The target is an NADH:ubiquinone oxidoreductase 30kDa subunit domain-containing protein from unclassified Elusimicrobiota.

Target sequence, possibly a single domain: MSEFAKEEKVKSEIEAKFGGAVSNALVQRKNRVWLDLAPEKLPELMAWLKAAGYNHLATVTGFDEGENLGAYYHATDTRIIITVKVKTPRSNPVLPSVLKSFPGAVSYELELQDMLGIKVDGLPAGLRRYPLDEDFPKDEYPLRKDWKVEEYIAKNPLFKPEAK

Starting minibinder: SFAERIRRYFREFMEEMRKSSDPESRPLLERMLRLLRIIFEFDDDDDGDELSEEEEEALEEVKEDFRKVFAIYEFRRRRREARQ

In silico complex, binder last:
Amino acid sequence: MSEFAKEEKVKSEIEAKFGGAVSNALVQRKNRVWLDLAPEKLPELMAWLKAAGYNHLATVTGFDEGENLGAYYHATDTRIIITVKVKTPRSNPVLPSVLKSFPGAVSYELELQDMLGIKVDGLPAGLRRYPLDEDFPKDEYPLRKDWKVEEYIAKNPLFKPEAK
Amino acid sequence: SFAERIRRYFREFMEEMRKSSDPESRPLLERMLRLLRIIFEFDDDDDGDELSEEEEEALEEVKEDFRKVFAIYEFRRRRREARQ
């Protein structure tokens, strides 16, 4: 049997089910499967992964690669990590929510909105921002490549302004 | 080593989480701990295989994110202390 038989099996099942929506799929190494995915198929793939036994979403990590923003979704069955990479245009950045399959993802999805400015379509109304608090500038996204921490520091006084 | 540095940072931030009840600090500390756990999971494979090019790119993005989140956390903590 191939040393990576389980990894190759799940990769092949995903490729067969999702076809052209999947690209760059590979078994990177033992216990690690990678794929790129068309973002509109993300909820469907994540539901499939959960049903296939990858029922723990270890984390979601957003990224900025210039003309696109995106996220990595790391689902696991405690042995194998399946990493799903999705991209969305920086000019209109939207990703669908995966809360229907992974309700515990709410803080990860709020972070995509707060830190990168990616709208997550399907989040419940009325949620507070996370992880930034309410006095952080609402039109700044710290994890974007064009955000400069020194500019943020320079315009935010260390000491309380004097009472007048 | 890289693994030793990551374990040290993880321990330090877990202690900060235990000590802090400040609502401003907790979400950013949670973010930093999650970033460190991701870095550790990329490097913590018993097979010892090198990371793929895709994994290396993702890891470098996570390290850059950690630096930014840490800088925000440290500045806001200093500001809170200076304003008390």

Every structure and every effect described here is a computed prediction, not a measurement.

Should L28Y/S52T/E55Q go into the affinity-maturation round? The binder's L28 rests on target P131, its S52 hydrogen-bonds to target Q28, and its E55 forms a salt bridge with target R29. No, the set is predicted to undermine binding, so the starting sequence remains the working design. Y28 only grazes the target's P131 to D133 stretch, T52 loses the hydrogen bond, and neutral Q55 gives up the salt bridge. Those polar losses may explain the result.

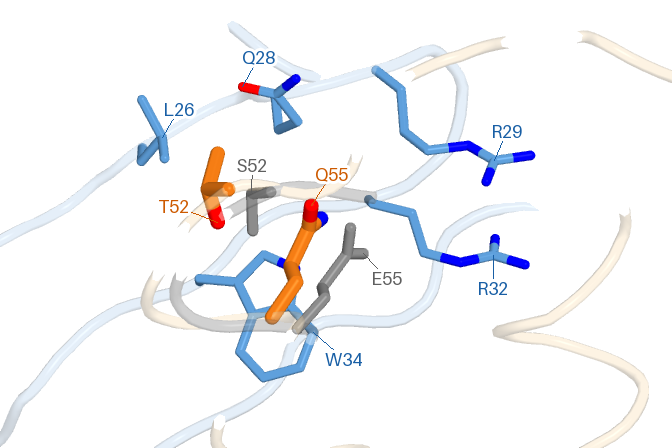
E55Q and S52T near target Q28, R29 and W34, with old side chains in gray, new ones in orange and target residues in blue. Only one of the repeated predictions is pictured each time, with dashes for its possible hydrogen bonds; the text goes by what most predictions agree on, which may be fewer bonds.

Could F42P/D47N cost the binder some of its grip? Its F42, in the second helix, brushes target R29, while D47, in the following loop, lies against target K30. Yes, the modelled grip loosens. Neither new residue keeps a steady contact, the binder shifts, and its hydrogen bonds to target Y130 and the V60 backbone disappear. Proline may disturb the helix, and asparagine removes a negative charge beside a lysine.

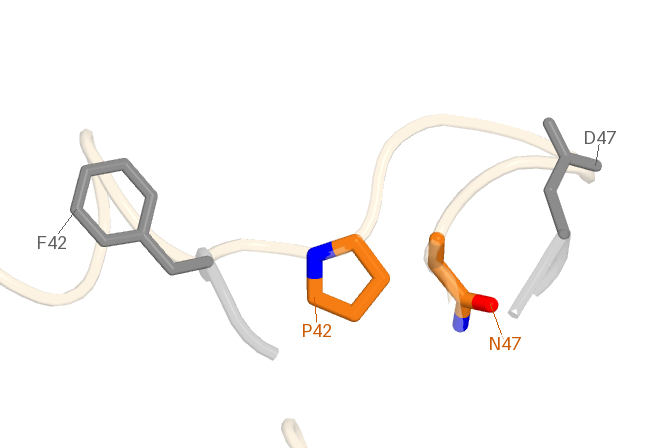
D47N and F42P, with the old binder laid onto the new pose and no target residue near enough to draw.

Does E55R/R83S cost us anything in binding? Binder E55 pairs with target R29, and R83, near the binder's end, hydrogen-bonds to the backbone of target P157. Yes, some predicted binding is lost. The variant cannot be placed reliably, so its contacts are unknown. Turning an acid into an arginine beside R29 would plausibly replace attraction with repulsion, though the shorter serine may contribute.

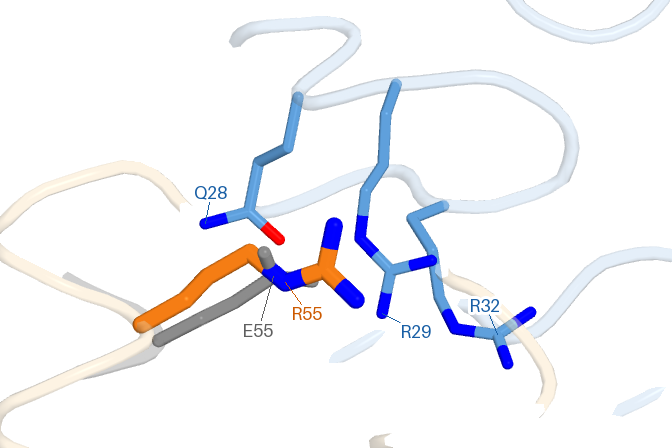
E55R near target Q28, R29 and R32, with the variant laid onto the earlier pose.

Should we take L28F/A58P forward? The binder's L28 touches target P131, and its A58, in the third helix, sits against target Y72. No, the pair appears to undermine binding badly in the prediction, and no dependable arrangement emerges. Proline is the natural suspect because it breaks a helix's backbone hydrogen bonding, but the phenylalanine is not tested separately.

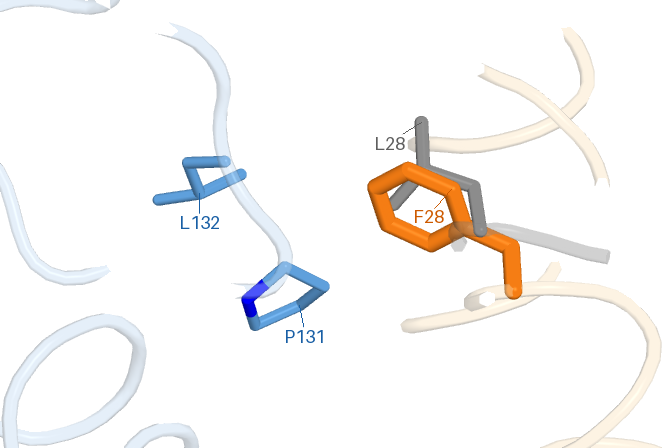
L28F beside target P131 and L132.

Could R34H/F75H weaken the binder's hold? Binder R34 contacts target T59 and Y108, hydrogen-bonds to the V60 backbone and pairs with E111, while binder F75 lies against target Y152, I153 and N156. No, the predicted hold tightens, and this becomes the working design.

H34 keeps the T59 hydrogen bond and the Y108 packing, though it gives up V60 and E111. H75 stays against Y152 and I153 and adds a hydrogen bond to the N156 backbone. Histidine may suit both sites because it combines a flat ring with polar nitrogens, but either substitution could be driving the gain.

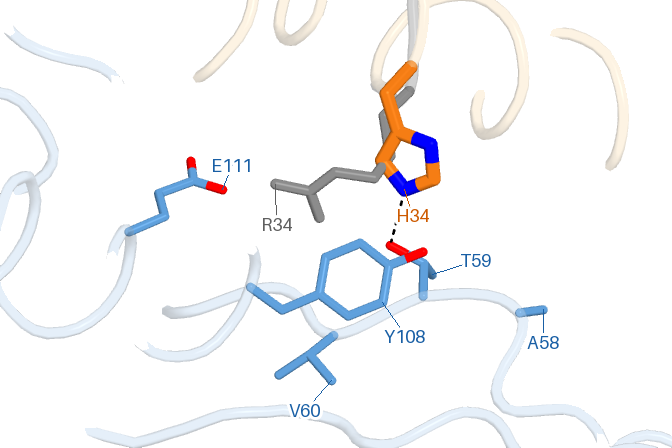
R34H among target T59, V60, Y108 and E111.

Is there a binding penalty for I72L/R76M/R83Q? Binder I72 nestles among target L132, F136, P142 and W147. Binder R76 forms salt bridges with target D133 and D135, and R83 skims P157 and F159. Yes, predicted binding drops. L72 trades L132 and P142 for Y152, M76 hardly reaches D133, and Q83 has no lasting contact. Losing the positive charge opposite the aspartates is a likely cause, perhaps compounded by leucine's different shape.

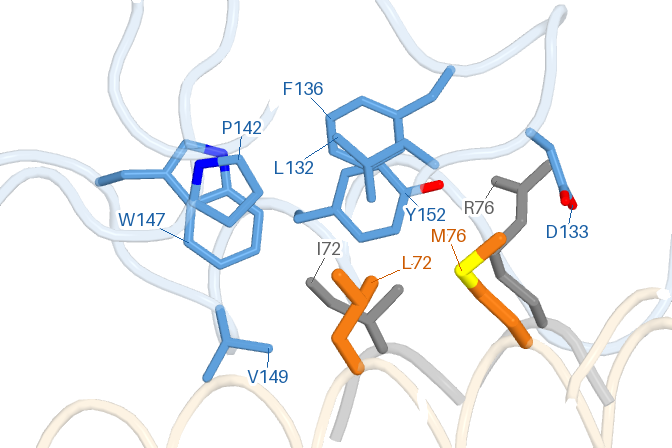
I72L and R76M near target D133, F136, W147 and Y152.

Does E30K/I38A/I72E belong in the maturation round? Binder E30 hydrogen-bonds to target Y130, I38 leans on target T59, and I72 fills the hydrophobic patch around F136 and W147. No, it is predicted to damage binding severely, with no trustworthy placement of the binder. Burying a glutamate among nonpolar side chains is probably costly, although the charge reversal at 30 and the trimming at 38 could add to the harm.

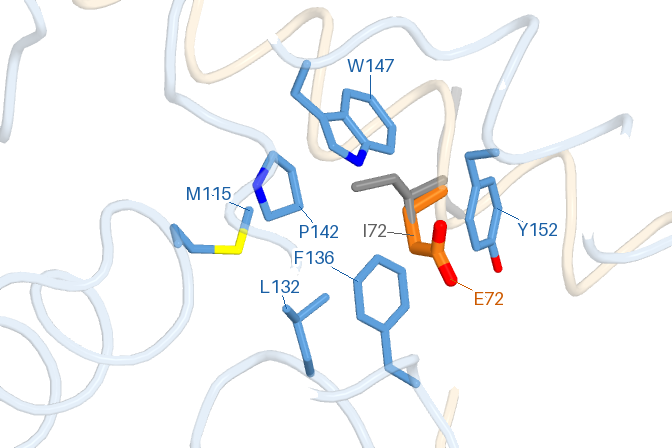
I72E near target L132, F136, P142 and W147, with the variant laid onto the earlier pose.

Could D45W/V62S loosen the grip? In the working design, the binder's loop residue D45 forms a salt bridge with target R32, and its V62 has no regular partner. Yes, the computed grip loosens. W45 finds nothing to settle against, and S62 only brushes target T61. The loop seems to have traded a useful charge for bulk it cannot use.

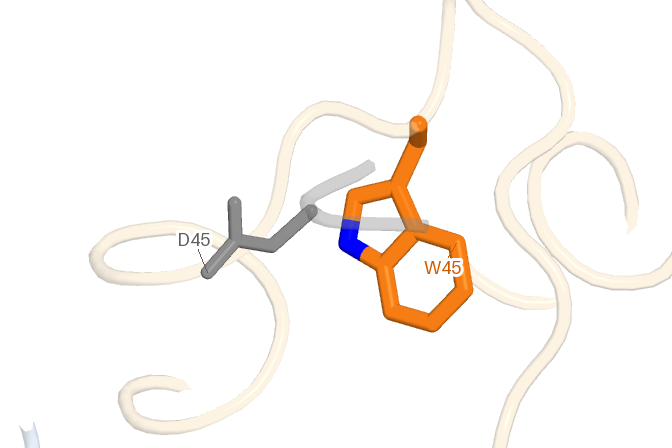
D45W, with the old binder laid onto the new pose and no target residue close enough to show.

Do we lose any binding with E24N/R31N? Binder E24 sits near the like-charged target D133, while binder R31 pairs with target E111 and touches P131. Yes, the prediction is for weaker binding. N24 removes the like-charge pairing, and N31 hydrogen-bonds to target T59, E111 and the V60 backbone. But the binder shifts, losing its hydrogen bonds from E30 to Y130 and from H34 to T59. Arginine's reach and charge may help hold this helix in position.

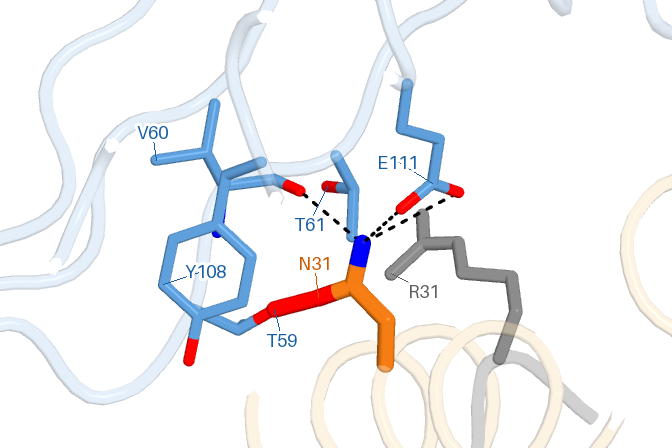
R31N near target T59, V60, Y108 and E111, with the old binder laid onto the new pose.

Should D65R/K68L be carried into maturation? Binder D65 lies against target L143, and binder K68 touches L143 and W147 while hydrogen-bonding to the backbone of P142 and R144. No, predicted binding suffers greatly, and the model finds no convincing complex. Leucine cannot donate lysine's side-chain hydrogen bonds, and arginine brings bulk and positive charge toward a target loop carrying R144 and K145. Either could be responsible.

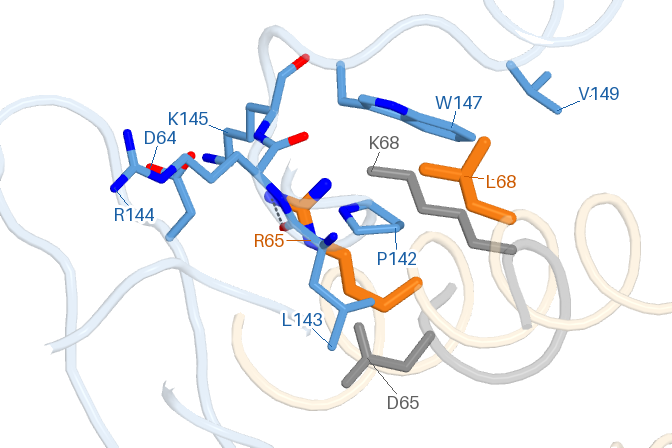
D65R and K68L beside target P142, L143, R144 and W147.

Might P27F/D65L/K68L cost some grip? Binder P27 rests on target Y130 and P131, while D65 and K68 meet the target loop around L143. Yes, the modelled grip loosens sharply, again with no reliable placement. K68L is shared with the previous step, which points toward its lost backbone hydrogen bonds. However, D65 changes both times, and phenylalanine may crowd position 27.

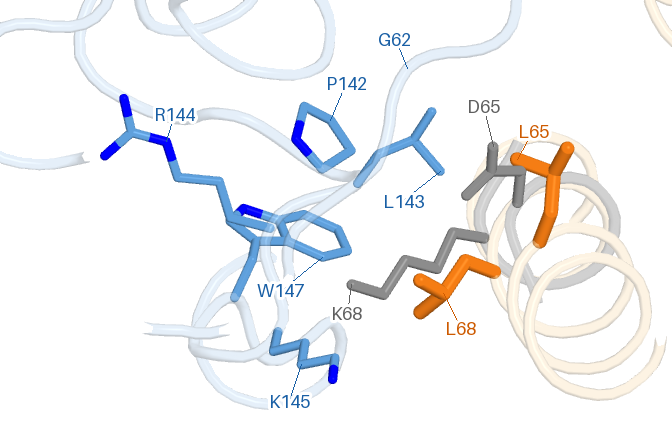
K68L and D65L near target P142, L143, R144 and W147.

Does L28Y/D46E/V69T cost anything in binding? Binder L28 packs against target P131, D46 has no steady partner, and V69 lightly touches target M115 and L143. No, it gains predicted binding and becomes the working design.

Y28 now lies along target L132 and D133, hydrogen-bonding to both the side chain and backbone of D133, and binder E24 gains a salt bridge with target R128. E46 stays out of contact and T69 just grazes M115, so tyrosine's ring and hydroxyl offer the likeliest explanation. Yet L28Y also appears in the first step, where it makes no such bonds and the design fares worse. Any benefit seems to depend on the rest of the sequence.

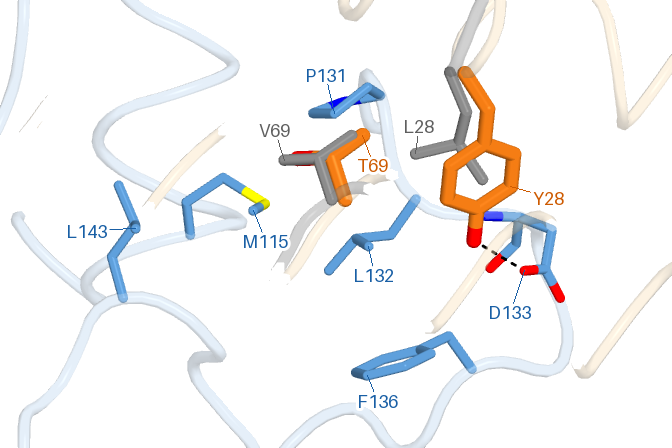
L28Y and V69T near target M115, P131, L132 and D133.

Should L35K/I39Q/T69M join the maturation round? Binder L35 and I39 make no consistent target contact, and T69 skims target M115. No, the set is expected to undermine binding. K35 reaches target T59, V60 and E111, Q39 brushes R32, and M69 packs against M115. But the binder moves, and its E24 loses target R128 and D133. The new contacts may come at the expense of a better overall fit.

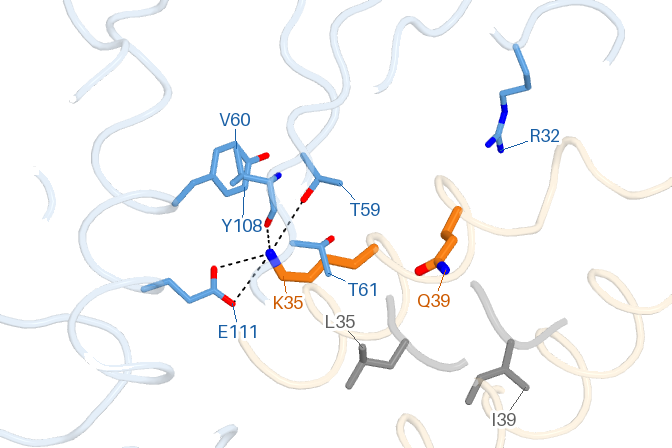
L35K and I39Q near target R32, T59, V60 and E111, with the old binder laid onto the new pose.

Could E61K/I72L/H75V relax the binder's hold? Binder E61 touches target F63 and pairs with K145, I72 occupies the F136 and W147 patch, and H75 hydrogen-bonds to the N156 backbone. Yes, the predicted hold slackens. K61 pairs with target E65 instead but sits near the like-charged K85. L72 keeps the same neighbours, while V75 retains packing without the hydrogen bond. The changes at 61 and 75 look the likelier causes, though both variants containing I72L fare worse.

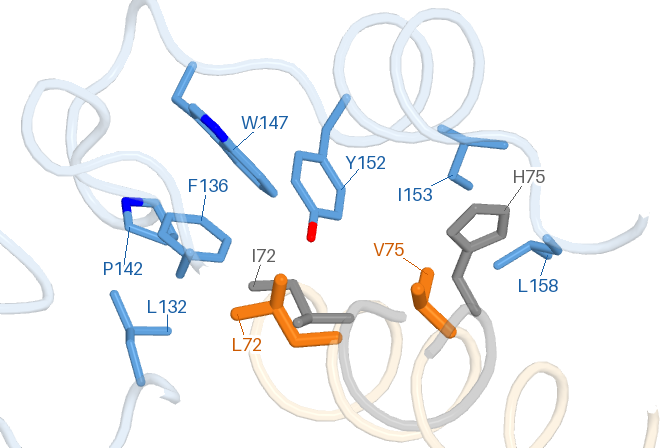
I72L and H75V among target F136, W147, Y152 and I153.

Is any binding sacrificed with D65N/A71P? Binder D65 touches target L143, and A71 sits against target V149. Yes, a great deal of predicted binding is lost, and the binder's position becomes uncertain. Proline probably distorts the helix carrying K68 and I72. Every variant that replaces D65 fares badly, but each includes another disruptive substitution, so the aspartate's own importance is unresolved.

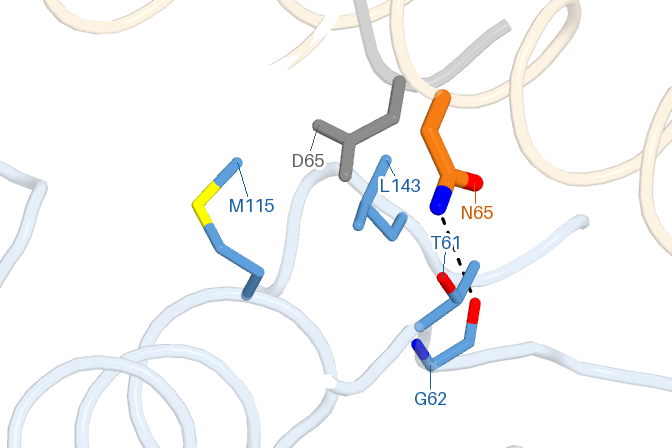
D65N near target T61, G62, M115 and L143.

Should D49F/E55Q go forward to maturation? Binder D49 brushes target R29 and K30, and E55 holds the salt bridge to R29. No, the model suggests weaker binding. F49 packs against R29 and Q55 hydrogen-bonds to target Q28, but the salt bridge is gone and binder S52 loses Q28. As with the other E55 variants, removing negative charge from this basic patch is a plausible cause.

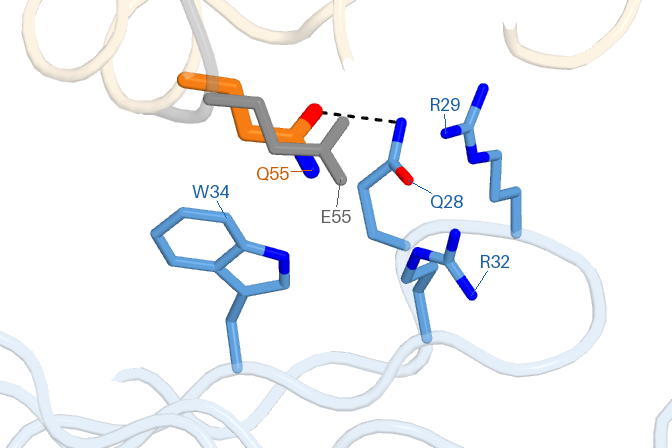
E55Q beside target Q28, R29, R32 and W34.

The best design overall carries L28Y/R34H/D46E/V69T/F75H. It has a confidently modelled interface and is predicted to bind far better than the start.

Final sequence: SFAERIRRYFREFMEEMRKSSDPESRPYLERMLHLLRIIFEFDDDEDGDELSEEEEEALEEVKEDFRKTFAIYEHRRRRREARQ

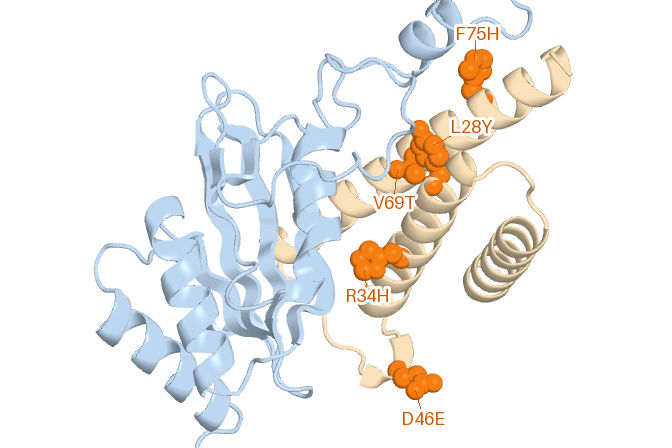
The final complex, with the target in pale blue, the binder in pale orange and side chains that differ from the start as orange spheres.

So what does this target want? Since substitutions come in groups, the lessons for single positions are inferences. Along the binder's second helix, the predictions favor proline at 27 against target Y130 and P131, a tyrosine at 28 placed to hydrogen-bond with D133, arginine at 31 opposite E111, and histidine at 34 beside T59 and Y108.

Along the third helix, they favor lysine at 68 for the target's P142 and R144 backbone, isoleucine at 72 in the hydrophobic patch around F136 and W147, and histidine at 75 for both packing and a hydrogen bond to N156. D65 is best left alone. Complementary charges are preferred too, with binder E24, E55 and E61 facing target R128, R29 and K145, and binder R76 facing D133.

The predictions argue against new prolines in these helices, a charge at 72, stripping acids from the binder near the target's R29 to R32 patch, and adding contacts that pull the binder out of position.